Designing a minibinder against adenylate kinase

The target is adenylate kinase from a Candidatus Uhrbacteria bacterium.

Target sequence: MLKLSLMGPQGSGKGTQAELLSHHFGLPAITMSTLLKEEAGRAGPDAQRLAQLMKAGKLVPFEVTVRLLAQRLAAADAQKGFILDGFPRDRDQQDAFAKISDLTHVIFLDLTDEQAVERIRGRLICDGCEMVYHDIWNPPKEKDVCDRCGKILRHREDDTPGVIRERLMTYHRETEPVMRHYREQGILHWVDASNPIPVVHAAILNILKEDS

Starting binder: FREEFEEIMRKLEEFIEEVEDDEVKEHMRRHLRRFRRAFESMDEDSQERIVEVISKFDDPESFYRLMFRGYAEGQ

The predicted pose of the binder on its target:
């Protein structure tokens, strides 16, 4: 039974790998930001309170996050295993999660800060359809025009190198104790995420094959 | 499966020619060369896994965008 968490900095391809692994194993890929958005979109005062926290950029209590994850893991499609994307983010989440489930593998998608900066600084976002491009490696066919909807593509204002480095520093600080815990359990695996997505995917599958 | 890999690489080169900016085209070509080198340096089991991913795509543009979609991920 595979109970996997994907960790890694922005630009490392966690969400894409989670999707590829979900299709390969027939297991649910569970993204915490998606669970939070879905809960915040429900009716009722608890959902409205969560939505207000998220809109204000305030920290969502780890108890709420872990409760939503526990509810999601109780679903029938998660009983044969699962793939977590973006969880745990810190020790509070890790400690609370340990009370409801275990993990069989933690895969850290390793990327240097320089590589992450280069990936994120070049991203182009479509305001109309949420398509995402890269100005060098995944450009639209026409400069700054979305291939799908024809609207203007833009860089995010907070995707400057200095701001990206601040986000990376916060990520590393928050996840260091989480990774140490899983390393001590012997279930942490490092994967070089600097390679193209299919190459990284094959490396992940090789790690997971070792258990068979 | 090696023939499938070569067919996809050819189609990706054709897709890259649709890009307007010549400097961007050259960057994309360098990435394809890096991808080819990585493929050629790995064992047959890993090569087969990569071709399995490729076979899920009917067109080269969708596969190309997958190769780099993860580069733009993150908050």
């Amino acid at each position: 039974m595979l109970k996997l968490s994907l960790m890694g900095p922005q630009g490392s391809g966690k969400g894409t790998q989670a999707e590829l692994l979900s299709h390969h194993f027939g297991l649910p890929a569970i993204t915490m930001s998606t669970l939070l958005k879905e809960e915040a979109g429900r009716a009722g005062p608890d959902a409205q309170r969560l939505a207000q926290l998220m809109k204000a950029g305030k920290l969502v209590p780890f108890e709420v996050t872990v409760r939503l994850l526990a509810q999601r893991l109780a679903a029938a499609d998660a009983q044969k295993g699962f793939i977590l994307d973006g969880f745990p983010r810190d020790r509070d989440q890790q400690d609370a999660f340990a009370k409801i489930s275990d993990l069989t593998h933690v895969i850290f998608l390793d990327l240097t800060d320089e590589q992450a900066v280069e990936r994120i600084r070049g991203r182009l976002i479509c305001d109309g359809c949420e398509m995402v491009y890269h100005d060098i490696w995944n450009p639209p066919k026409e400069k700054d025009v979305c291939d799908r909807c024809g609207k203007i593509l833009r860089h995010r204002e907070d995707d400057t190198p200095g701001v990206i480095r601040e986000r990376l520093m916060t990520y590393h600080r928050e996840t260091e104790p989480v990774m140490r815990h899983y390393r001590e359990q012997g279930i942490l695996h490092w994967v070089d995420a600097s390679n193209p997505i299919p190459v990284v995917h094959a490396a992940i599958l090789n790690i997971l094959k070792e258990d068979s | 499966f090696r023939e499938e890999f070569e067919e996809i690489m050819r189609k990706l080169e054709e897709f890259i020619e649709e890009v307007e900016d010549d400097e961007v085209k050259e960057h994309m070509r360098r990435h394809l060369r890096r991808f080819r080198r990585a493929f050629e340096s790995m064992d047959e089991d890993s090569q087969e896994r990569i071709v399995e991913v490729i076979s899920k795509f009917d067109d080269p543009e969708s596969f190309y965008r997958l190769m780099f979609r993860g580069y733009a991920e993150g908050q």

All structures here are computed, and the effect of each change is inferred from a prediction rather than measured.

Step 1. Problem: What do Met28Phe, Glu61Arg and Glu73Lys do to the starting binder? Solution: The variant is expected to be a much weaker binder, and the model cannot place it reliably. Originally, Met28 rests on target Pro139, Glu61 forms a salt bridge with target Lys141, and Glu73, in helix 4, hydrogen-bonds to the target backbone from Lys14 to Thr16. Backbone NH groups in such a glycine-rich loop suit a negative charge, so either charge reversal could be costly. The starting design remains the current lead.

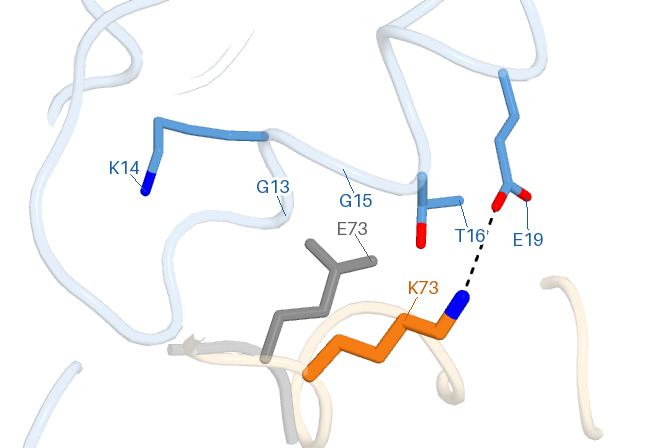
Glu73Lys beside target Gly13 to Thr16 and Glu19, with the old side chain gray, the new one orange and the target's residues blue. In every panel, a dashed line is a polar contact in that particular model; the discussion ignores those that don't recur across predictions.

Step 2. Problem: How does the binder fare with Val19Thr, Tyr64His and Glu73Ser? Solution: These changes are predicted to be very harmful, leaving no dependable bound structure. Val19, in a loop, has no consistent partner to lose, but Tyr64 hydrogen-bonds to the backbone of target Trp137. Histidine may fall short of that bond, and serine lacks both the reach and the charge of Glu73.

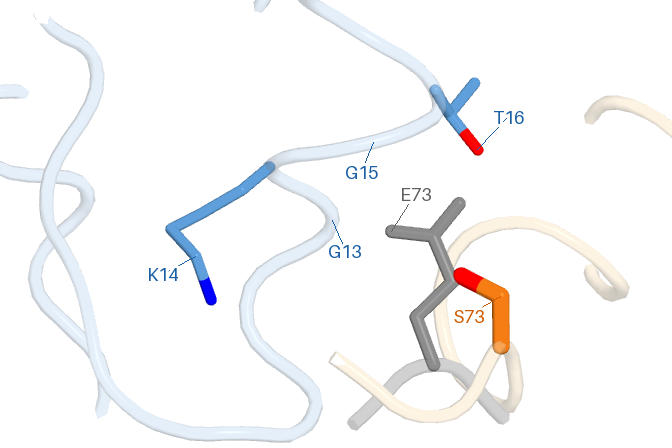
Glu73Ser with target Gly13, Lys14, Gly15 and Thr16.

Step 3. Problem: What follows from Val24Ala, Ile50Val and Met67Leu, in binder helices 2, 3 and 4? Solution: The result is expected to be a stronger binder and becomes the current lead. Ala24 keeps valine's contact with target Pro139. Val50 and Leu67 both stay on target Pro198, the first giving up Val199 and Ala202, the second Pro196. Binder Glu20 gains a backbone hydrogen bond with target Lys141, while binder Asp45 loses its salt bridge to target Lys209. Compact nonpolar side chains may fit more comfortably, though the contacts do not clearly explain the gain.

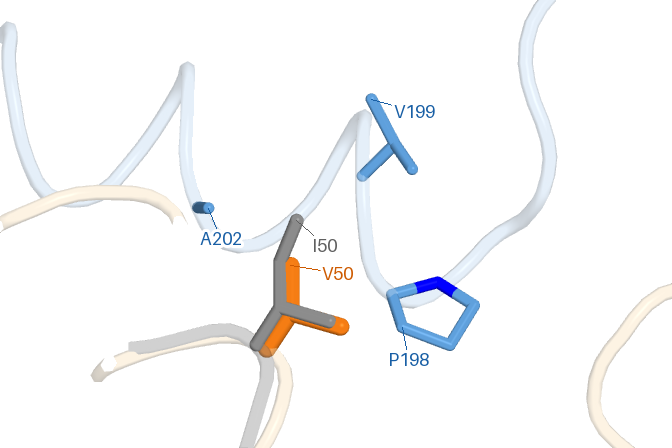
Ile50Val with target Pro198, Val199 and Ala202.

Step 4. Problem: What happens when the binder takes Val19Arg, Phe35His and Tyr64Ser? Solution: Predicted binding weakens sharply. His35, in helix 2, keeps target Pro196 but loses Val199, and Ser64 gives up the bond to target Trp137, only grazing Asn138. Arg19 lies against target Lys141, as valine does, while binder Glu18 and Glu20 lose their bonds to that lysine. Charge repulsion and a more polar ring on a nonpolar patch are both plausible causes.

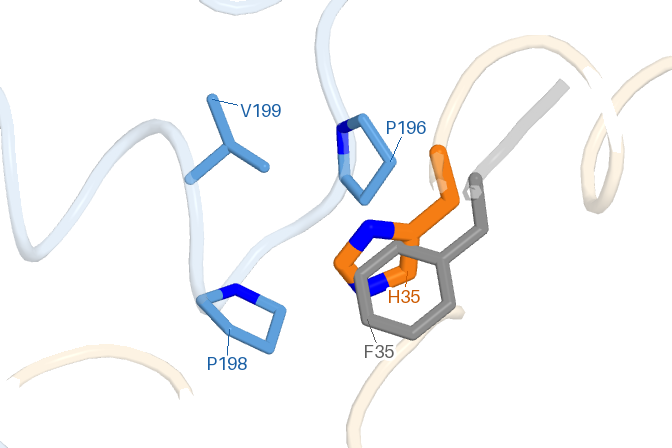
Phe35His with target Pro196, Pro198 and Val199.

Step 5. Problem: What is the effect of His27Glu and Phe68Leu in the binder? Solution: The pair is predicted to be very harmful. Glu27 still touches target Ile136, and Leu68 retains target Trp137 while adding Asn138. Further along helix 4, however, Arg69 loses its hydrogen bond to target Thr16, and Glu73 loses target Gly15. Removing the aromatic ring may alter how this helix sits, although neither change is tested alone.

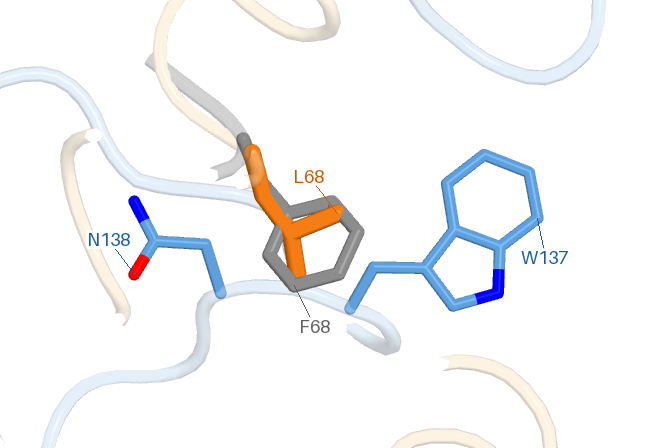
Phe68Leu with target Trp137 and Asn138.

Step 6. Problem: Where do His31Trp and Arg65Ile leave the binder? Solution: It is expected to be a far weaker binder. His31 hydrogen-bonds to target Ile136 and Trp137, whereas tryptophan merely leans on Trp137 and Pro196. Arg65 lies along target Tyr133, bonds to Asn138 and the Pro139 backbone, and pairs with Asp147. Isoleucine only brushes Asn138. Nonpolar bulk appears to be a poor substitute for these polar links.

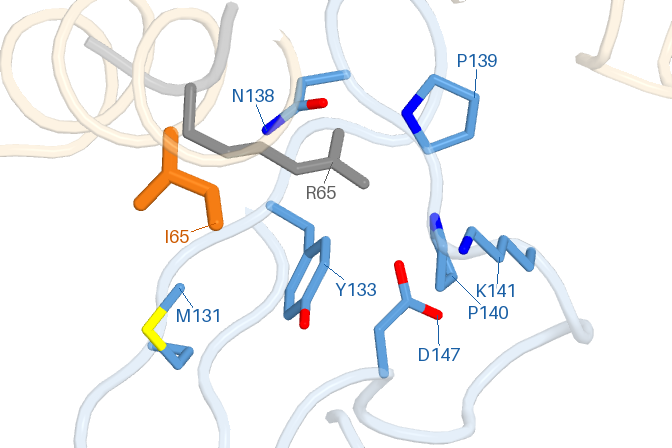
Arg65Ile with target Tyr133, Asn138, Pro139, Lys141 and Asp147.

Step 7. Problem: How do Arg49Asn, Arg65Ala and Gln75Asn compare with the current lead? Solution: Together they are predicted to do substantial harm. Asn49, in helix 3, keeps target Leu205 but loses Ala202 and the hydrogen bond to Asn206. The binder's terminal residue, now Asn75, loses its backbone bond to target Arg156. Ala65, like isoleucine, scarcely reaches target Asn138, which suggests that the arginine's network matters in this arrangement.

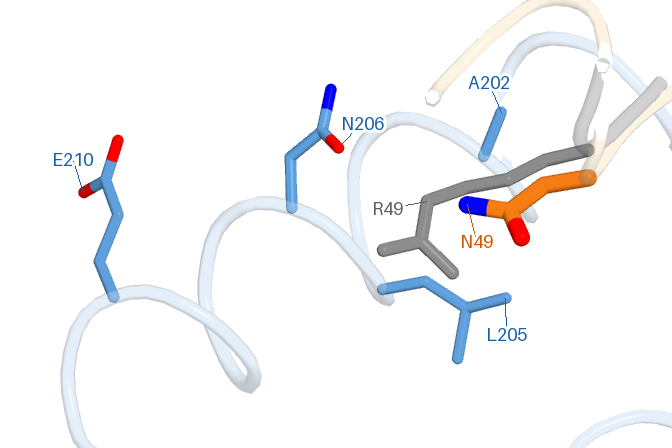
Arg49Asn with target Ala202, Leu205, Asn206 and Glu210.

Step 8. Problem: What comes of Glu73Asn and Gln75Ser near the binder's C-terminus? Solution: This variant is expected to be a weaker binder. Shorter and uncharged, Asn73 loses glutamate's hydrogen bonds to target Gly11, Gly15 and Thr16. Ser75 loses the bond to target Arg156, and binder Arg69 and Gly74 let go of target Thr16 and Arg123, respectively. The end of the binder seems to have lost its anchor.

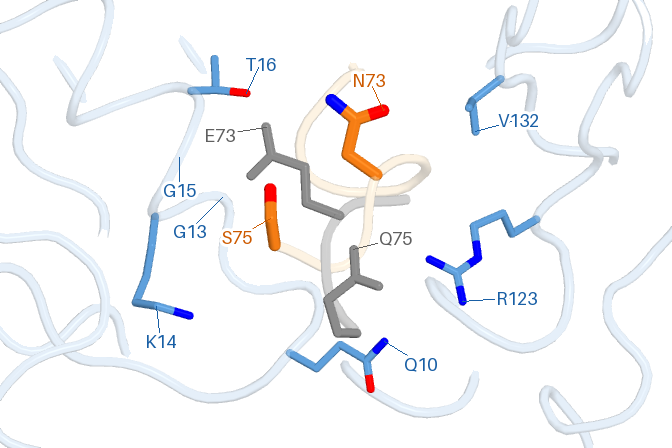
Glu73Asn and Gln75Ser with target Gln10, Gly13 to Thr16, Arg123 and Val132.

Step 9. Problem: What do Met28Gln in binder helix 2 and Lys56Arg in helix 3 bring? Solution: They are predicted to be helpful, and both enter the current lead. Gln28 trades methionine's contact with target Pro139 for hydrogen bonds to Asn138 and the Trp137 backbone. Where lysine hardly reaches target His23, Arg56 rests against both His23 and Leu20, bonding to the former and to the latter's backbone. The binder repositions and gives up contacts with target Lys141. The new hydrogen bonds may outweigh that loss, but neither change can claim sole credit.

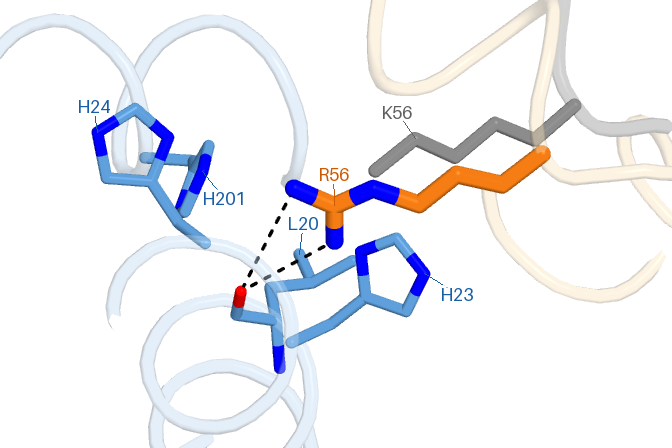
Lys56Arg with target Leu20, His23, His24 and His201.

Step 10. Problem: How does the binder respond to Arg34Leu, Arg49Asn and Tyr71Met? Solution: A stronger binder is expected, and this becomes the current lead. Leu34 exchanges hydrogen bonds to target Ser194 and Asn195 for nonpolar contact with Pro196. Asn49 keeps target Ala202 and Leu205, losing the bond to Asn206 but removing a positive charge near Lys209. Met71 occupies tyrosine's place against target Arg119 and Trp137. The binder settles differently, with Ala24, His27 and Gln28 engaging target Ile136. Better packing and less repulsion may both contribute. Arg49Asn also appears in step 7, so a setback for a group need not count against every member.

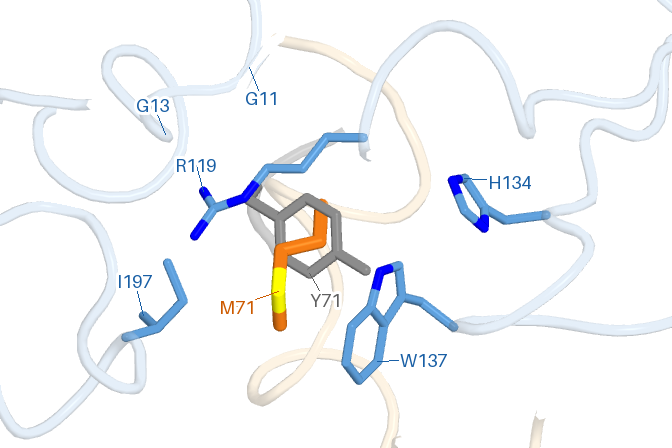
Tyr71Met with target Gly11, Gly13, Arg119, His134, Trp137 and Ile197.

Step 11. Problem: What do Glu23Arg, His27Glu and Asp45Glu do to the binder? Solution: They are predicted to be harmless, with no clear gain, so the current lead stays. Arg23 and Glu27 both keep target Ile136, Glu27 also keeps Trp137, and Glu45 preserves the salt bridge to target Lys209. Tolerance of Glu27 here points toward Phe68Leu as the trouble in step 5, although the surrounding design has since changed.

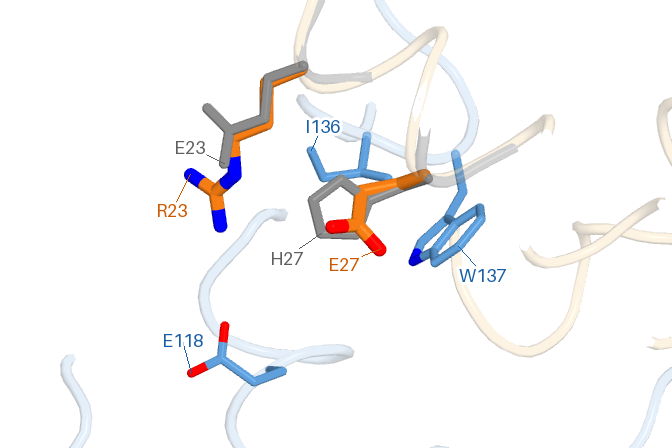
His27Glu and Glu23Arg with target Glu118, Ile136 and Trp137.

Step 12. Problem: And if the binder instead takes Glu23Arg, Leu34Lys and Gln75Asn? Solution: Predicted binding is essentially unchanged, and the changes are not kept. Arg23 again touches target Ile136. Lys34 retains target Pro196 and adds hydrogen bonds to Ser194, while Asn75 extends glutamine's backbone bonding from target Gly11 and Ser12 to Gly13. Binder Asn49 loses target Ala202, and binder Glu52 loses its bond to target His24, so gains and losses may cancel.

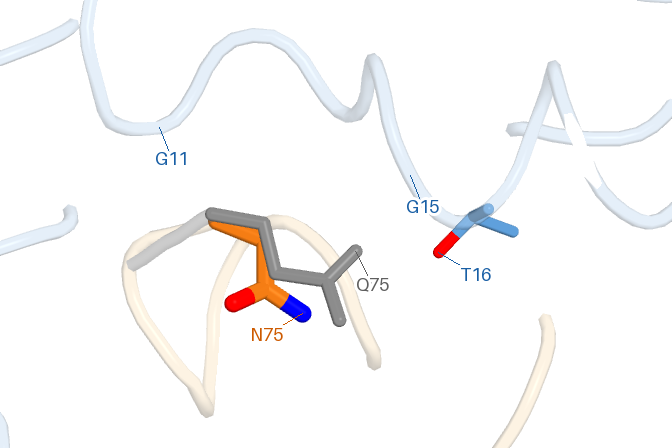
Gln75Asn with target Gly11, Gly15 and Thr16.

Step 13. Problem: How does a binder with Gln28Trp, Phe68Ile and Arg69His fare? Solution: It is expected to be a much weaker binder, and it sits differently. Trp28 loses the bond to target Ile136, bonding to the Trp137 backbone instead, and Ile68 slides from target Trp137 to Asn138. His69 forfeits arginine's hydrogen bond to target Thr16 and salt bridge to Glu19, probably because it is shorter and mostly neutral.

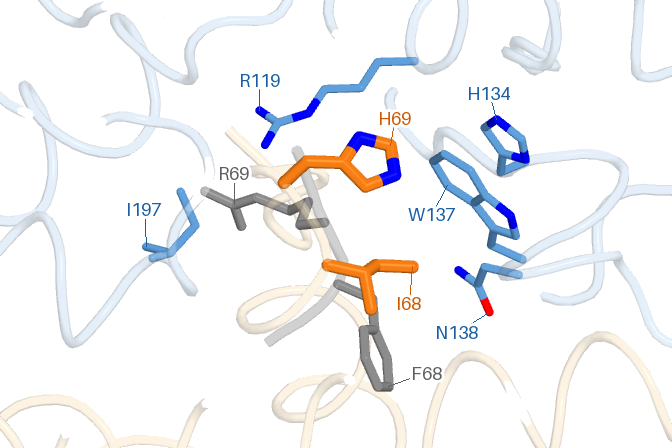
Arg69His and Phe68Ile with target Arg119, His134, Trp137, Asn138 and Ile197, the old binder overlaid on the new pose.

Step 14. Problem: What results from Phe35Ser, Leu67Arg and Gln75Leu in the binder? Solution: The combination is predicted to be severely harmful, and no trustworthy complex emerges. In the current lead, Phe35 covers target Pro196, Pro198 and Val199, and Leu67 meets Pro198. Serine would uncover this nonpolar patch, and arginine would press a charge against it. Gln75 bonds to target Gly11 and Ser12 through its backbone, so its replacement is a less obvious cause.

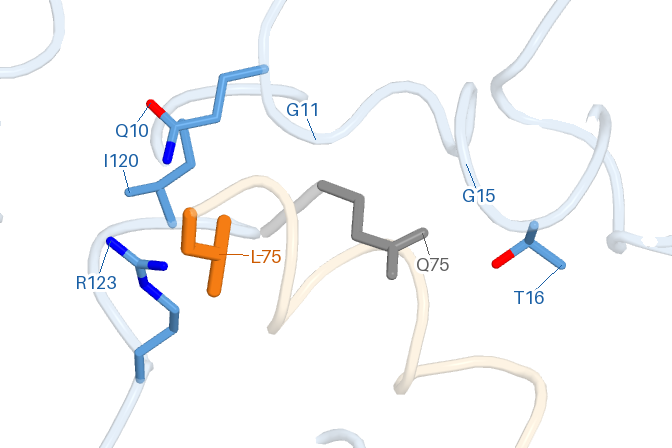
Gln75Leu with target Gln10, Gly11, Gly15, Thr16, Ile120 and Arg123, the variant overlaid on the earlier design's pose.

Step 15. Problem: What do His27Phe, His31Ile and Ala72His mean for the binder? Solution: Weaker binding is expected. Phe27 keeps target Trp137 but loses Ile136. Ile31 leaves Trp137 and only skims target Pro196, while His72 meets target His134 in place of Trp137. The fit around the tryptophan seems to loosen, perhaps because it suits a flat ring at position 31 and a small residue at 72.

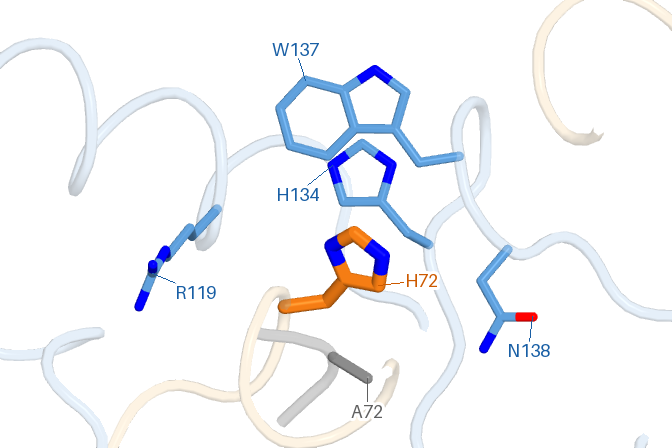
Ala72His with target Arg119, His134, Trp137 and Asn138.

Step 16. Problem: How do Glu20Asp, Leu67Tyr and Glu73Gln affect the binder? Solution: They are predicted to be very harmful. Asp20, like glutamate, is only marginally near target Lys141. Tyr67 adds target Pro196 to Pro198, but binder Leu34 loses Pro196, possibly crowded out by the larger ring. Gln73 has no lasting partner, whereas Glu73 in the current lead bonds through its backbone to target Arg123.

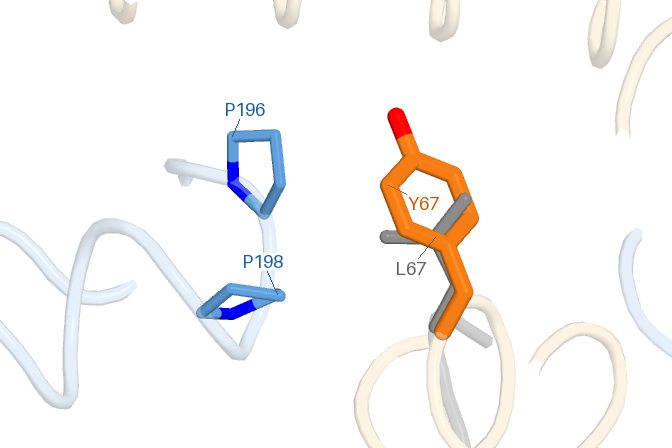
Leu67Tyr with target Pro196 and Pro198.

Step 17. Problem: What happens to the binder with Asp45Ala, Leu67Gly and Glu73Gln? Solution: A far weaker binder is expected, with no convincing placement on the target. Alanine cannot make Asp45's salt bridge to target Lys209. Glycine removes the side chain that meets target Pro198 and may destabilize helix 4. Gln73 is shared with step 16, so it too remains a suspect.

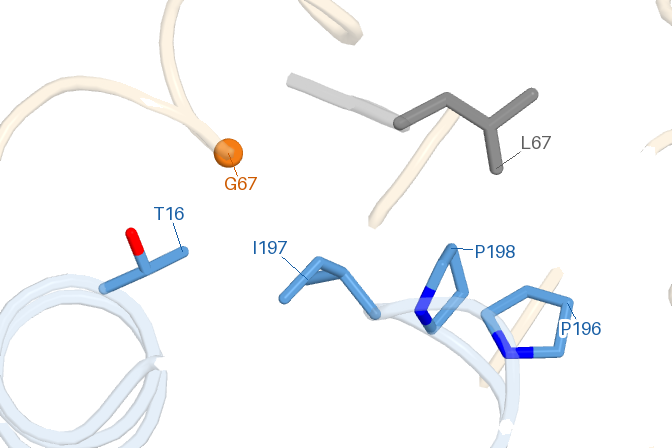
Leu67Gly with target Thr16, Pro196, Ile197 and Pro198, the variant overlaid on the earlier design's pose.

Step 18. Problem: What do Gln28Asp, Phe63Tyr and Arg69Asp do to the binder? Solution: Predicted binding falls steeply, and the binder moves on the target. Asp28 loses the hydrogen bond to target Ile136 and hardly meets Trp137, while Tyr63 comes away from target Pro198. Asp69 loses both target Thr16 and Glu19. Unlike glutamine, aspartate has no side-chain NH to offer a backbone carbonyl, and at position 69 it would repel arginine's former acidic partner.

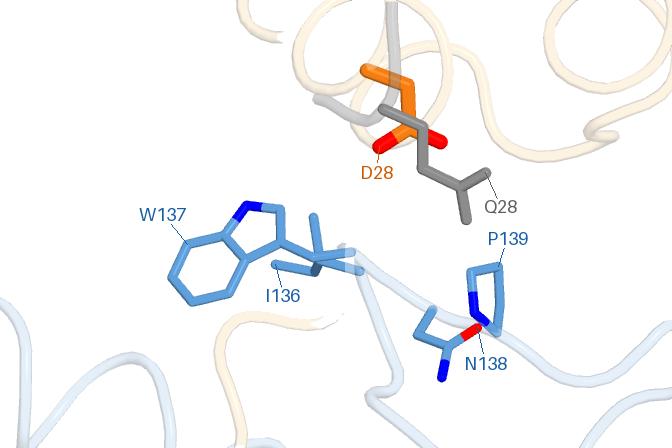
Gln28Asp with target Ile136, Trp137, Asn138 and Pro139.

The best design overall comes from step 10 and is expected to be a much stronger binder than the start. It carries Val24Ala, Met28Gln, Arg34Leu, Arg49Asn, Ile50Val, Lys56Arg, Met67Leu and Tyr71Met.

Final binder: FREEFEEIMRKLEEFIEEVEDDEAKEHQRRHLRLFRRAFESMDEDSQENVVEVISRFDDPESFYRLLFRGMAEGQ

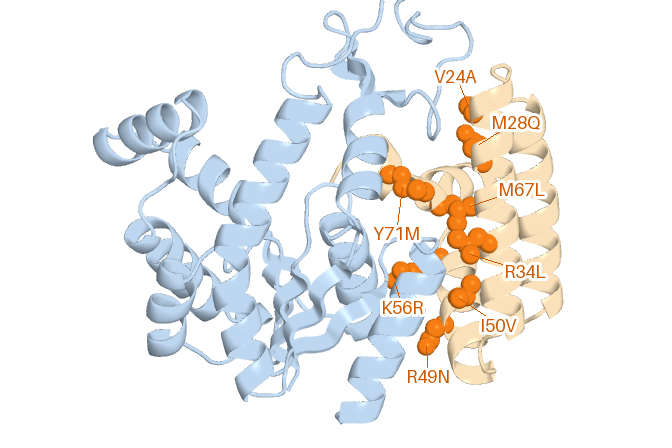
The final complex, with the target pale blue, the binder pale orange and side chains that differ from the start as orange spheres.

What does this target want from a binder? Since every step combines changes, preferences at single positions are inferences. The predictions favor nonpolar cover for target Pro196 to Val199, supplied by binder Phe35, Val50, Phe63, Leu66 and Leu67, with leucine or lysine at 34. Around target Ile136 and Trp137, they favor small residues at binder positions 24 and 72, a hydrogen-bond donor such as Gln28, the rings of His31 and Phe68, and a flexible Met71.

The favored polar partners are binder Arg69 for target Thr16 and Glu19, Arg56 for target Leu20 and His23, and an acid at 45 with neutral Asn49 near target Lys209. Glu73 is worth keeping, since every variant replacing it is predicted to bind more weakly, although its final contact uses only its backbone. Binder positions 23 and 27 appear tolerant of charge changes. The predictions disfavor polar residues at 35, a charged, oversized or absent side chain at 67, loss of the ring at 68, and giving up the arginines at 65 and 69.